# Mutating a nanobody against CD209 antigen-like protein E

The target is CD209 antigen-like protein E from Triplophysa.

Target sequence: MDQRSDNFKWVYYNFSFYYFSSEKKSWSNSRQDCKQRGADLVIINSKEEQEFLQKSTAGYYFWIGLRKKKEVWNWIDETTSSTSLWMNGYPRRYNNYCALTSTSGFADDSCNYNYGWICENRVSNRS

Starting nanobody, numbered sequentially like the target: QVQLQESGGGSVQAGGSLTLSCAASGYISKYSLMGWFRQAPGKENEGVAAIFIIDGKTTYADSVKGRFTISRDNAKDTVYLRMNSLKPEDTAIYYCASVTIDIELNPLYLYWGQGTQVTVSS

Predicted structure:
């Protein structure tokens, strides 16, 4: 969606709306911001979706809706992650419980660090 | 608040045509998207076609490109889905949806209709 107002910052792709932050926050605070916007942190469930998002990151890292709970990486909708999307050498072994995306794929870091984030409203998710 | 009412569903032979209508009541922001989604038995809900209110730009799922056309009545808050060359795999419940954005706070509001059945027999 090519809206011209600075106040309209949502980008449309394939029946979803995406918000790319200009600020940096912890994973939890990023998720809360998404919820205040009527969305949640992005869930990436196809190669096509990942390619679209990678073009929009401009080489920066952004929090996504993927986190490690009980030693398992899960999306915030409780589905398990695809291992083929991680950057080479990721995820790392310790102290990193939250996931980021960039032009090269997924990375992980401590959830307390501040990064940009991507919110998504996947319109097809009727519930 | 927005209420959506679909009509035009039914049964048709493969190769046939149907036109669905979605009438909206309530305020539709110029920053809204209106569109059609469908859910076949045992499958996830998927987007079919959408139209942006501000500029009339349309978008389609790959599976329906060239066969389906979404349009809007400029004088009314009514959106149409003309479905041509229907195939058995188009059988589904079709839902009208509206995404309305509150530009001041930038949250998204999503509204759904009750659905209309489309059945395509071979």
């Amino acid at each position: 969606m090519d809206q011209r107002s600075d106040n309209f910052k949502w980008v449309y792709y394939n029946f979803s709306f995406y918000y790319f932050s200009s600020e940096k926050k912890s994973w939890s605070n990023s998720r809360q911001d998404c919820k205040q916007r009527g969305a949640d942190l992005v869930i990436i469930n196809s190669k096509e979706e990942q390619e679209f998002l990678q073009k929009s990151t401009a080489g920066y890292y952004f929090w996504i809706g993927l986190r490690k709970k009980k030693e398992v990486w899960n999306w915030i909708d409780e589905t398990t992650s695809s291992t083929s999307l991680w950057m080479n050498g990721y995820p790392r072994r310790y102290n990193n419980y939250c996931a980021l995306t960039s032009t090269s794929g997924f990375a992980d870091d401590s959830c307390n660090y501040n990064y940009g984030w991507i919110c998504e409203n996947r319109v097809s998710n009727r519930s | 608040q927005v209420q959506l009412q679909e009509s035009g569903g039914g049964s048709v032979q493969a190769g046939g045509s149907l036109t669905l209508s979605c009438a909206a009541s309530g305020y539709i922001s110029k920053y809204s998207l209106m569109g059609w989604f469908r859910q076949a038995p045992g499958k996830e809900n998927e987007g079919v076609a959408a139209i942006f209110i501000i500029d009339g730009k349309t978008t389609y799922a790959d599976s329906v490109k060239g066969r389906f056309t979404i349009s809007r009545d400029n004088a009314k808050d009514t959106v149409y889905l003309r479905m041509n060359s229907l195939k058995p795999e188009d059988t589904a419940i079709y839902y009208c949806a509206s995404v309305t954005i509150d530009i001041e706070l930038n949250p998204l509001y999503l509204y759904w209709g009750q659905g209309t059945q489309v059945t395509v027999s071979s």

All structures here are computed, and every change in binding is a model's prediction about the interface rather than a measurement.

## Step 1: L33G

L33G, in CDR1, decreased predicted affinity. Glycine removes the side chain and loosens the backbone, but neither the starting design nor this variant docked convincingly, so contacts cannot explain the drop.

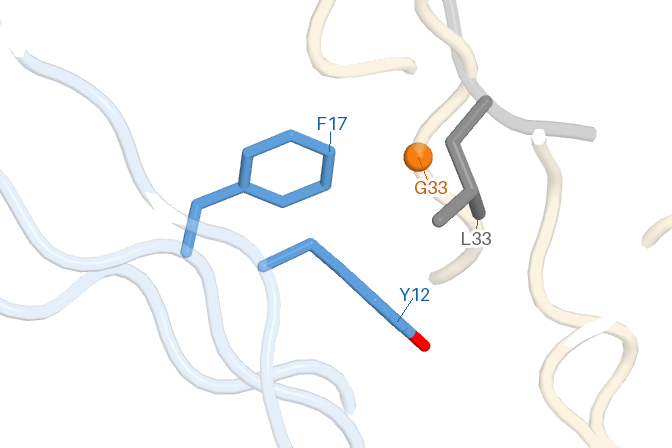
L33G near the target's Y12 and F17, with the old side chain gray, the new one orange and target residues blue. These views use one predicted model apiece and draw its polar contacts as dashes; the discussion ignores those that don't recur across predictions.

## Step 2: L33A/F52N

Predicted affinity also fell with L33A/F52N. The pair trimmed hydrophobic bulk from CDR1 and CDR2, and the binder's placement stayed uncertain.

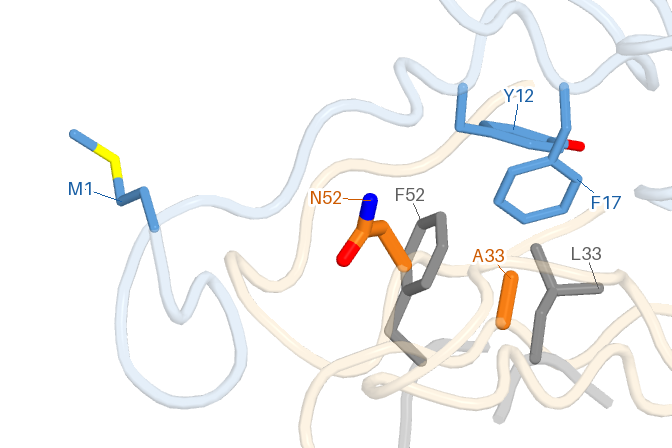
L33A/F52N with the target's M1, Y12 and F17.

## Step 3: I103S/L108G

I103S/L108G lowered predicted affinity. CDR3 gave up two greasy side chains, with no dependable pose to show what either had done.

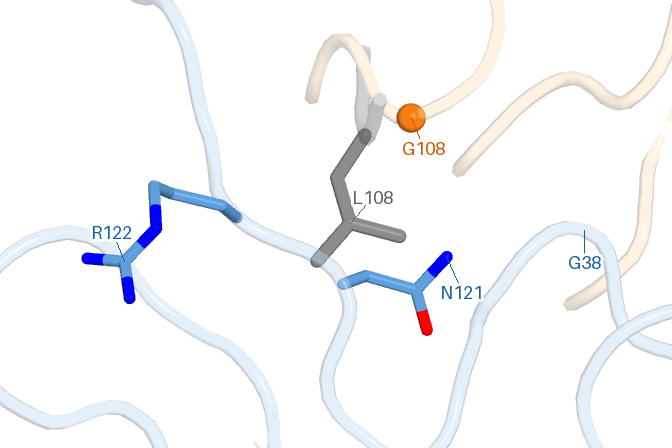
L108G near the target's G38, N121 and R122, with the old binder overlaid on the new pose.

## Step 4: L33K/L108N

With L33K/L108N, predicted affinity decreased. Trading leucines for a charged and a polar residue left the docking unresolved, and the starting design remained the incumbent.

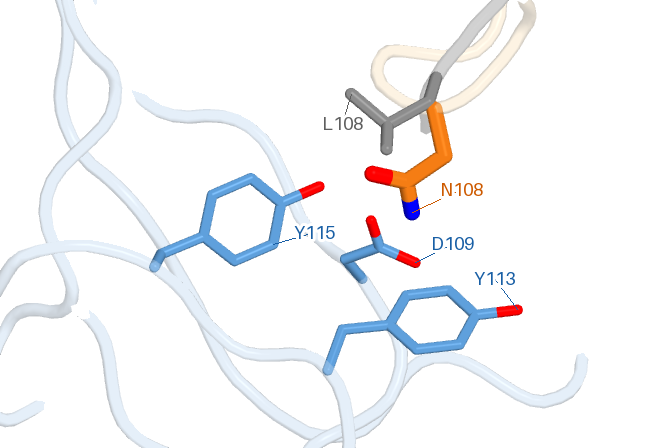
L108N near the target's D109, Y113 and Y115, with the old binder overlaid on the new pose.

## Step 5: Y31W/K57Y

Y31W/K57Y increased predicted affinity and became the incumbent. A credible pose emerged, with W31 in CDR1 against the target's N7 and F8, and Y57 in CDR2 against its R4. Tryptophan offers phenylalanine a broad nonpolar face, while tyrosine can lie along an arginine that lysine would repel. Either mutation, or both, could explain the gain.

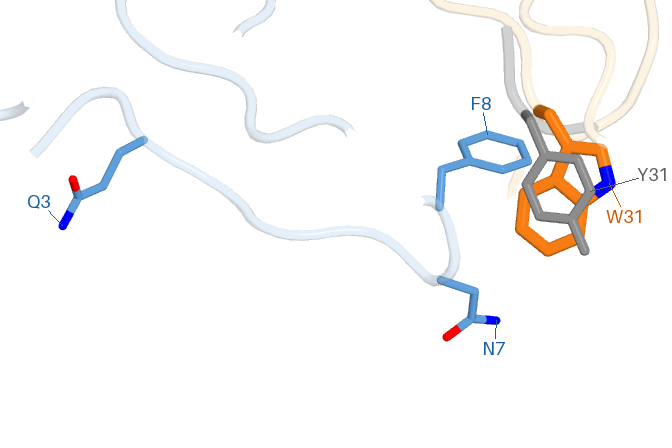
Y31W beside the target's Q3, N7 and F8.

## Step 6: T59R/L108F

T59R/L108F reduced predicted affinity, and the pose became unreliable. In the incumbent, T59 in CDR2 hydrogen-bonded to the target's D2 and touched its Y12. L108 nestled against the target's W10, F17 and N121 and made a backbone-to-backbone hydrogen bond with its R37. Either larger replacement may have crowded its site.

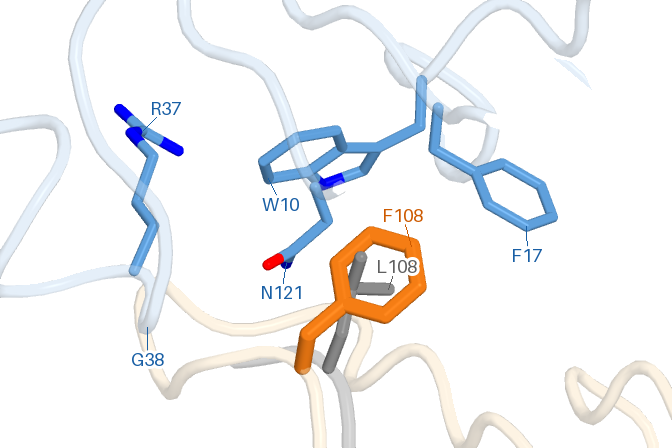
L108F among the target's W10, F17, R37, G38 and N121.

## Step 7: Y57T/L108V

Predicted affinity dropped sharply with Y57T/L108V, and no clear pose survived. The binder lost both the ring that lay against the target's R4 and the leucine that reached its W10 and F17. This step alone could not separate the two effects.

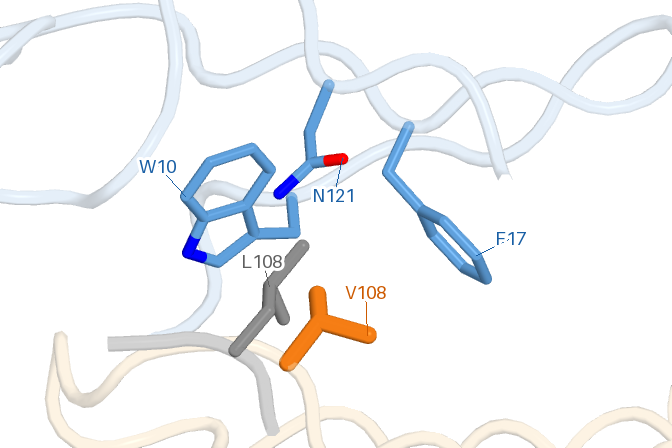
L108V with the target's W10, F17 and N121.

## Step 8: V99L/N106L

V99L/N106L, both in CDR3, decreased predicted affinity. V99 had rested on the target's F17 and V123, while N106 only grazed its W10 and R37. The variant no longer docked reliably, perhaps because leucine was too long at 99 or too nonpolar at 106.

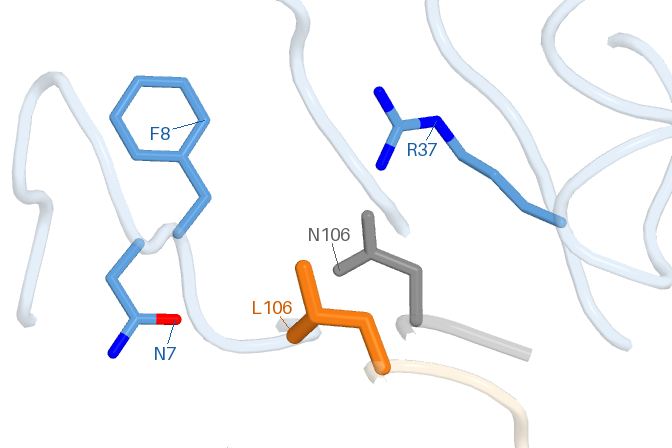
N106L near the target's N7, F8 and R37.

## Step 9: F52L

F52L left predicted affinity about level, so the incumbent stayed. F52 had spanned the target's R4, Y12 and F17, whereas leucine reached only Y12. New contacts may have compensated: the binder's A50 met the target's F15, and its Y57 and T59 respectively packed against and hydrogen-bonded to the target's Y12.

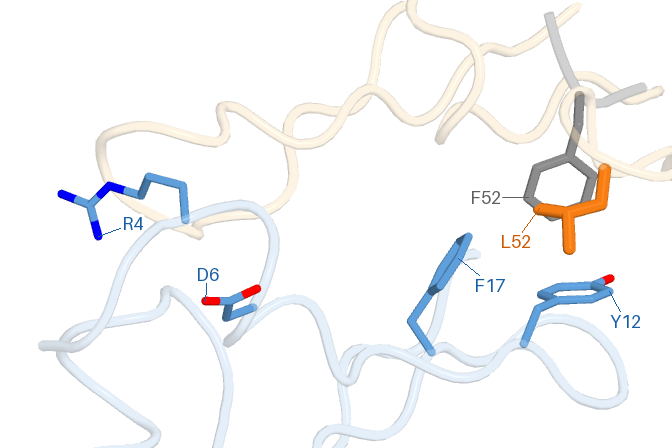
F52L with the target's R4, D6, Y12 and F17.

## Step 10: L108V

On its own, L108V caused a large decrease in predicted affinity and left the pose uncertain. Valine is shorter than leucine and branches nearer the backbone, so it probably could not fill the space by the target's W10, F17 and N121. This mutation could account for step 7 without Y57T.

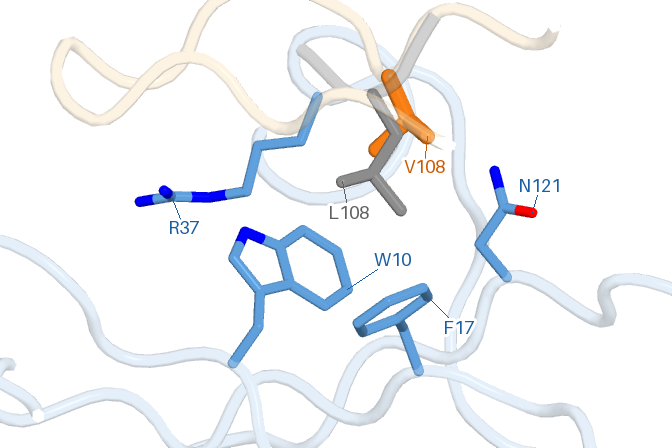
L108V beside the target's W10, F17, R37 and N121.

## Step 11: P107K

P107K, in CDR3, raised predicted affinity greatly and was carried forward. Proline had only brushed the target's Q36 and R37, while lysine settled against R37. Both side chains are positive, so charge attraction between them is no explanation. Lysine's long hydrocarbon stem may supply packing, or removing proline may let the loop seat neighboring L108 better.

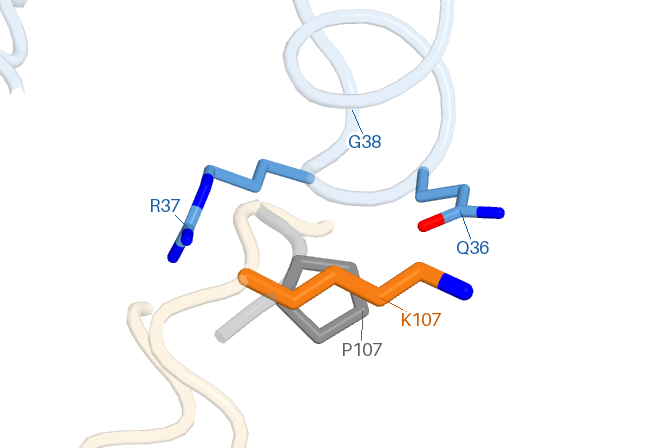
P107K near the target's Q36, R37 and G38.

## Step 12: L33P

Predicted affinity went down with L33P. Leucine had touched the target's Y12 and F17, but proline kept only F17, and the binder's F52 lost its own contact with F17. The short, rigid residue apparently covered this aromatic patch less well.

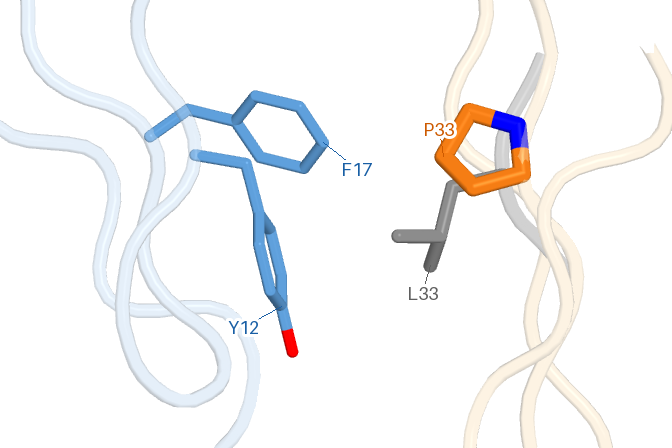
L33P against the target's Y12 and F17.

## Step 13: T100S/L110N

T100S/L110N, both in CDR3, increased predicted affinity and gave a new incumbent. Binder position 100 made no lasting contact before or after. At 110, leucine's packing on the target's N121 and V123 gave way to a hydrogen bond with N121, and the binder's W112 gained contact with the target's S124. Pairing two amides is a plausible benefit, though T100S may have helped by shaping the loop.

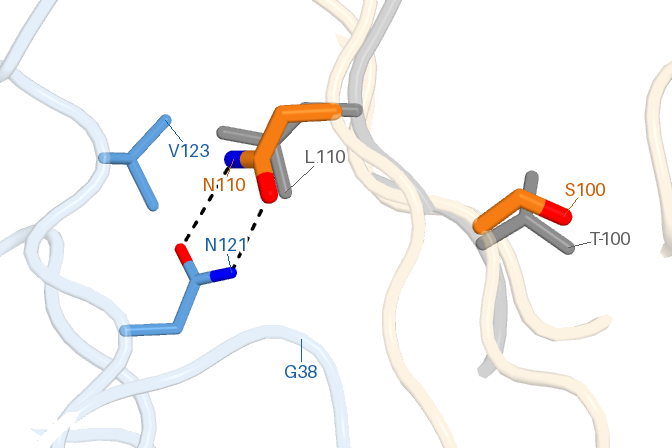
L110N and T100S, with the target's G38, N121 and V123.

## Step 14: K30E

K30E made little difference to predicted affinity and was not kept. Neither side chain at this CDR1 position held a stable contact, which may be why reversing the charge was tolerated. Elsewhere, the binder's N106 met the target's Y19, while its F52 and Y57 slipped off the target's R4.

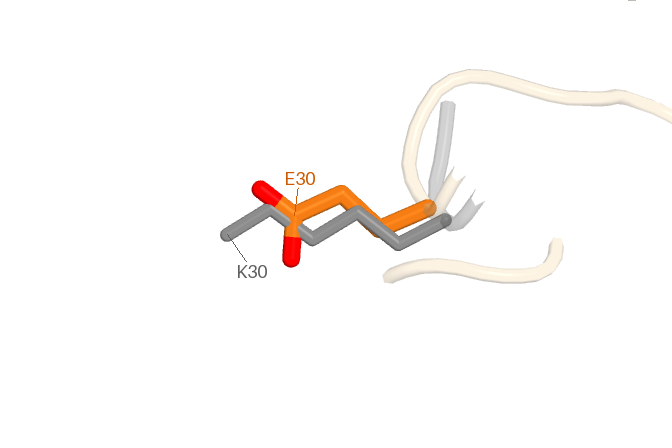
K30E, with no target residue close enough to draw.

## Step 15: A50F/D55Y

A50F/D55Y, both in CDR2, decreased predicted affinity. F50 kept alanine's contact with the target's F15 and added V123, but the binder's framework residue F37 lost both, suggesting displacement. Y55 replaced a salt bridge to the target's R4 with simple packing, and the binder's W31 left the target's F8. New contacts with the target's M1, N7 and F15 evidently did not make up the difference.

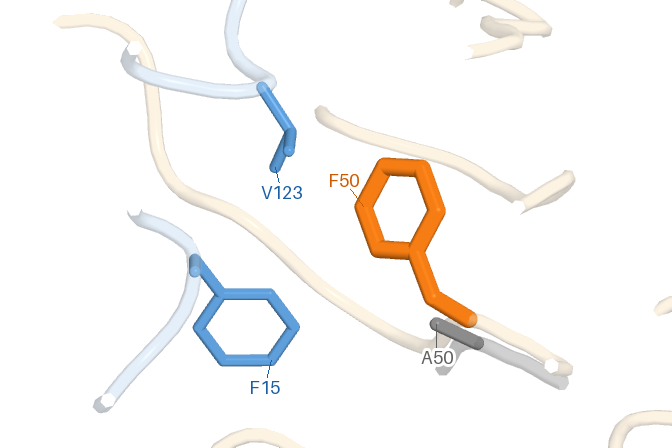
A50F with the target's F15 and V123.

## Step 16: F52W/N110L

Predicted affinity declined with F52W/N110L. W52 touched the same target residues as phenylalanine: R4, Y12 and F17. L110 returned to packing on the target's N121 and V123, giving up the hydrogen bond. The binder also lost N106's hydrogen bond to the target's W10, A50's contact with F15 and W112's with S124, though its N45 picked up S124. This fits a preference for asparagine at 110, but tryptophan may share the blame.

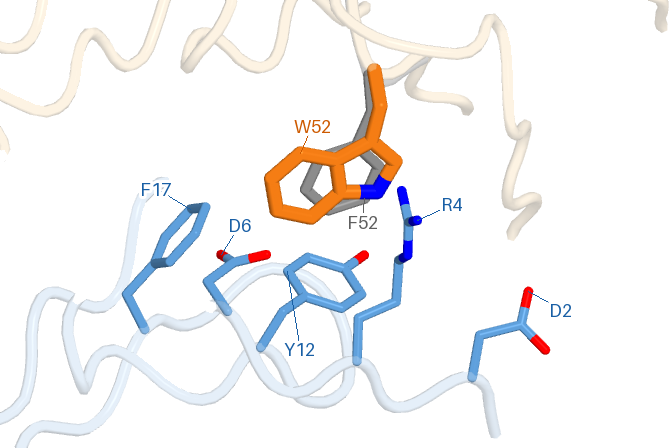
F52W among the target's D2, R4, D6, Y12 and F17.

## Step 17: L108G

L108G cut predicted affinity steeply. The backbone hydrogen bond to the target's R37 survived, but packing against its W10, F17 and N121 vanished. The binder's N106 made new contacts with the target's Y19 and R37 without rescuing the design. Leucine's side chain therefore seems to matter well beyond the backbone bond.

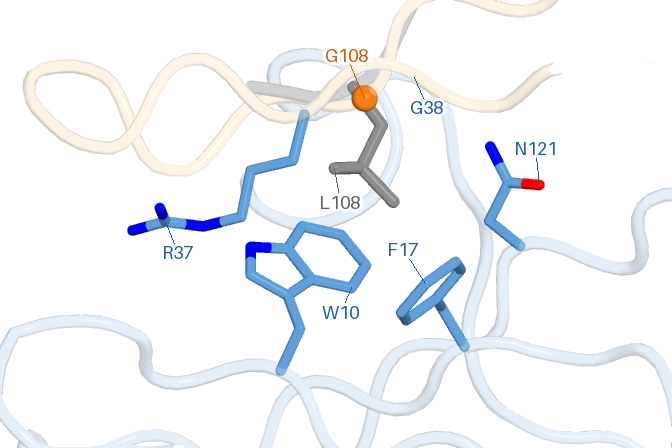
L108G with the target's W10, F17, R37, G38 and N121.

## What the target wants

The best design was the incumbent from step 13, carrying Y31W/K57Y/T100S/P107K/L110N. Its predicted affinity was far above the start's, and its interface was modelled with confidence.

Final sequence: QVQLQESGGGSVQAGGSLTLSCAASGYISKWSLMGWFRQAPGKENEGVAAIFIIDGYTTYADSVKGRFTISRDNAKDTVYLRMNSLKPEDTAIYYCASVSIDIELNKLYNYWGQGTQVTVSS

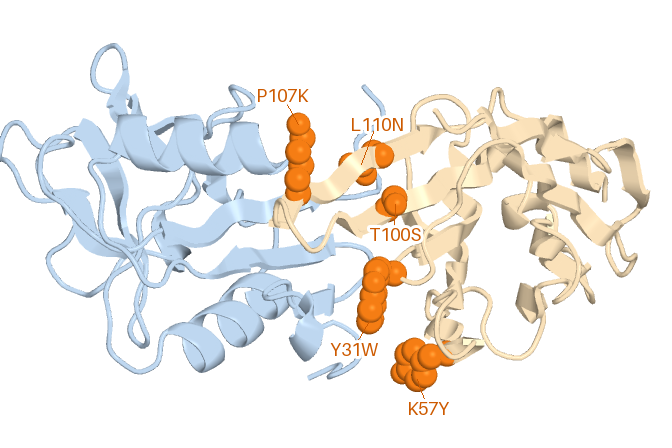
The final complex, with the target pale blue, the binder pale orange and side chains that differ from the start as orange spheres.

The predictions favor hydrophobic cover for the target's aromatic residues. The clearest case is leucine at binder position 108, against W10 and F17, where valine and glycine were each very costly. The binder's L33, F52, V99 and I101 also cover F17, while its W31, I101 and I103 meet F8. Leucine was tolerated at 52. The binder's small A50 and framework F37 share the target's F15, and its W112 lies along the target's V123, S124 and R126.

Around these contacts, the predictions favor lysine over proline at binder position 107, beside the target's R37. More tentatively, since they were only changed in pairs, they favor D55 and Y57 facing the target's R4, and hydrogen bonds from N106 and N110 to its W10 and N121.

They argue against shrinking binder position 108 or putting proline at 33. Extra bulk at 50, 59 or 99 also deserves caution, although each was tried only alongside another mutation.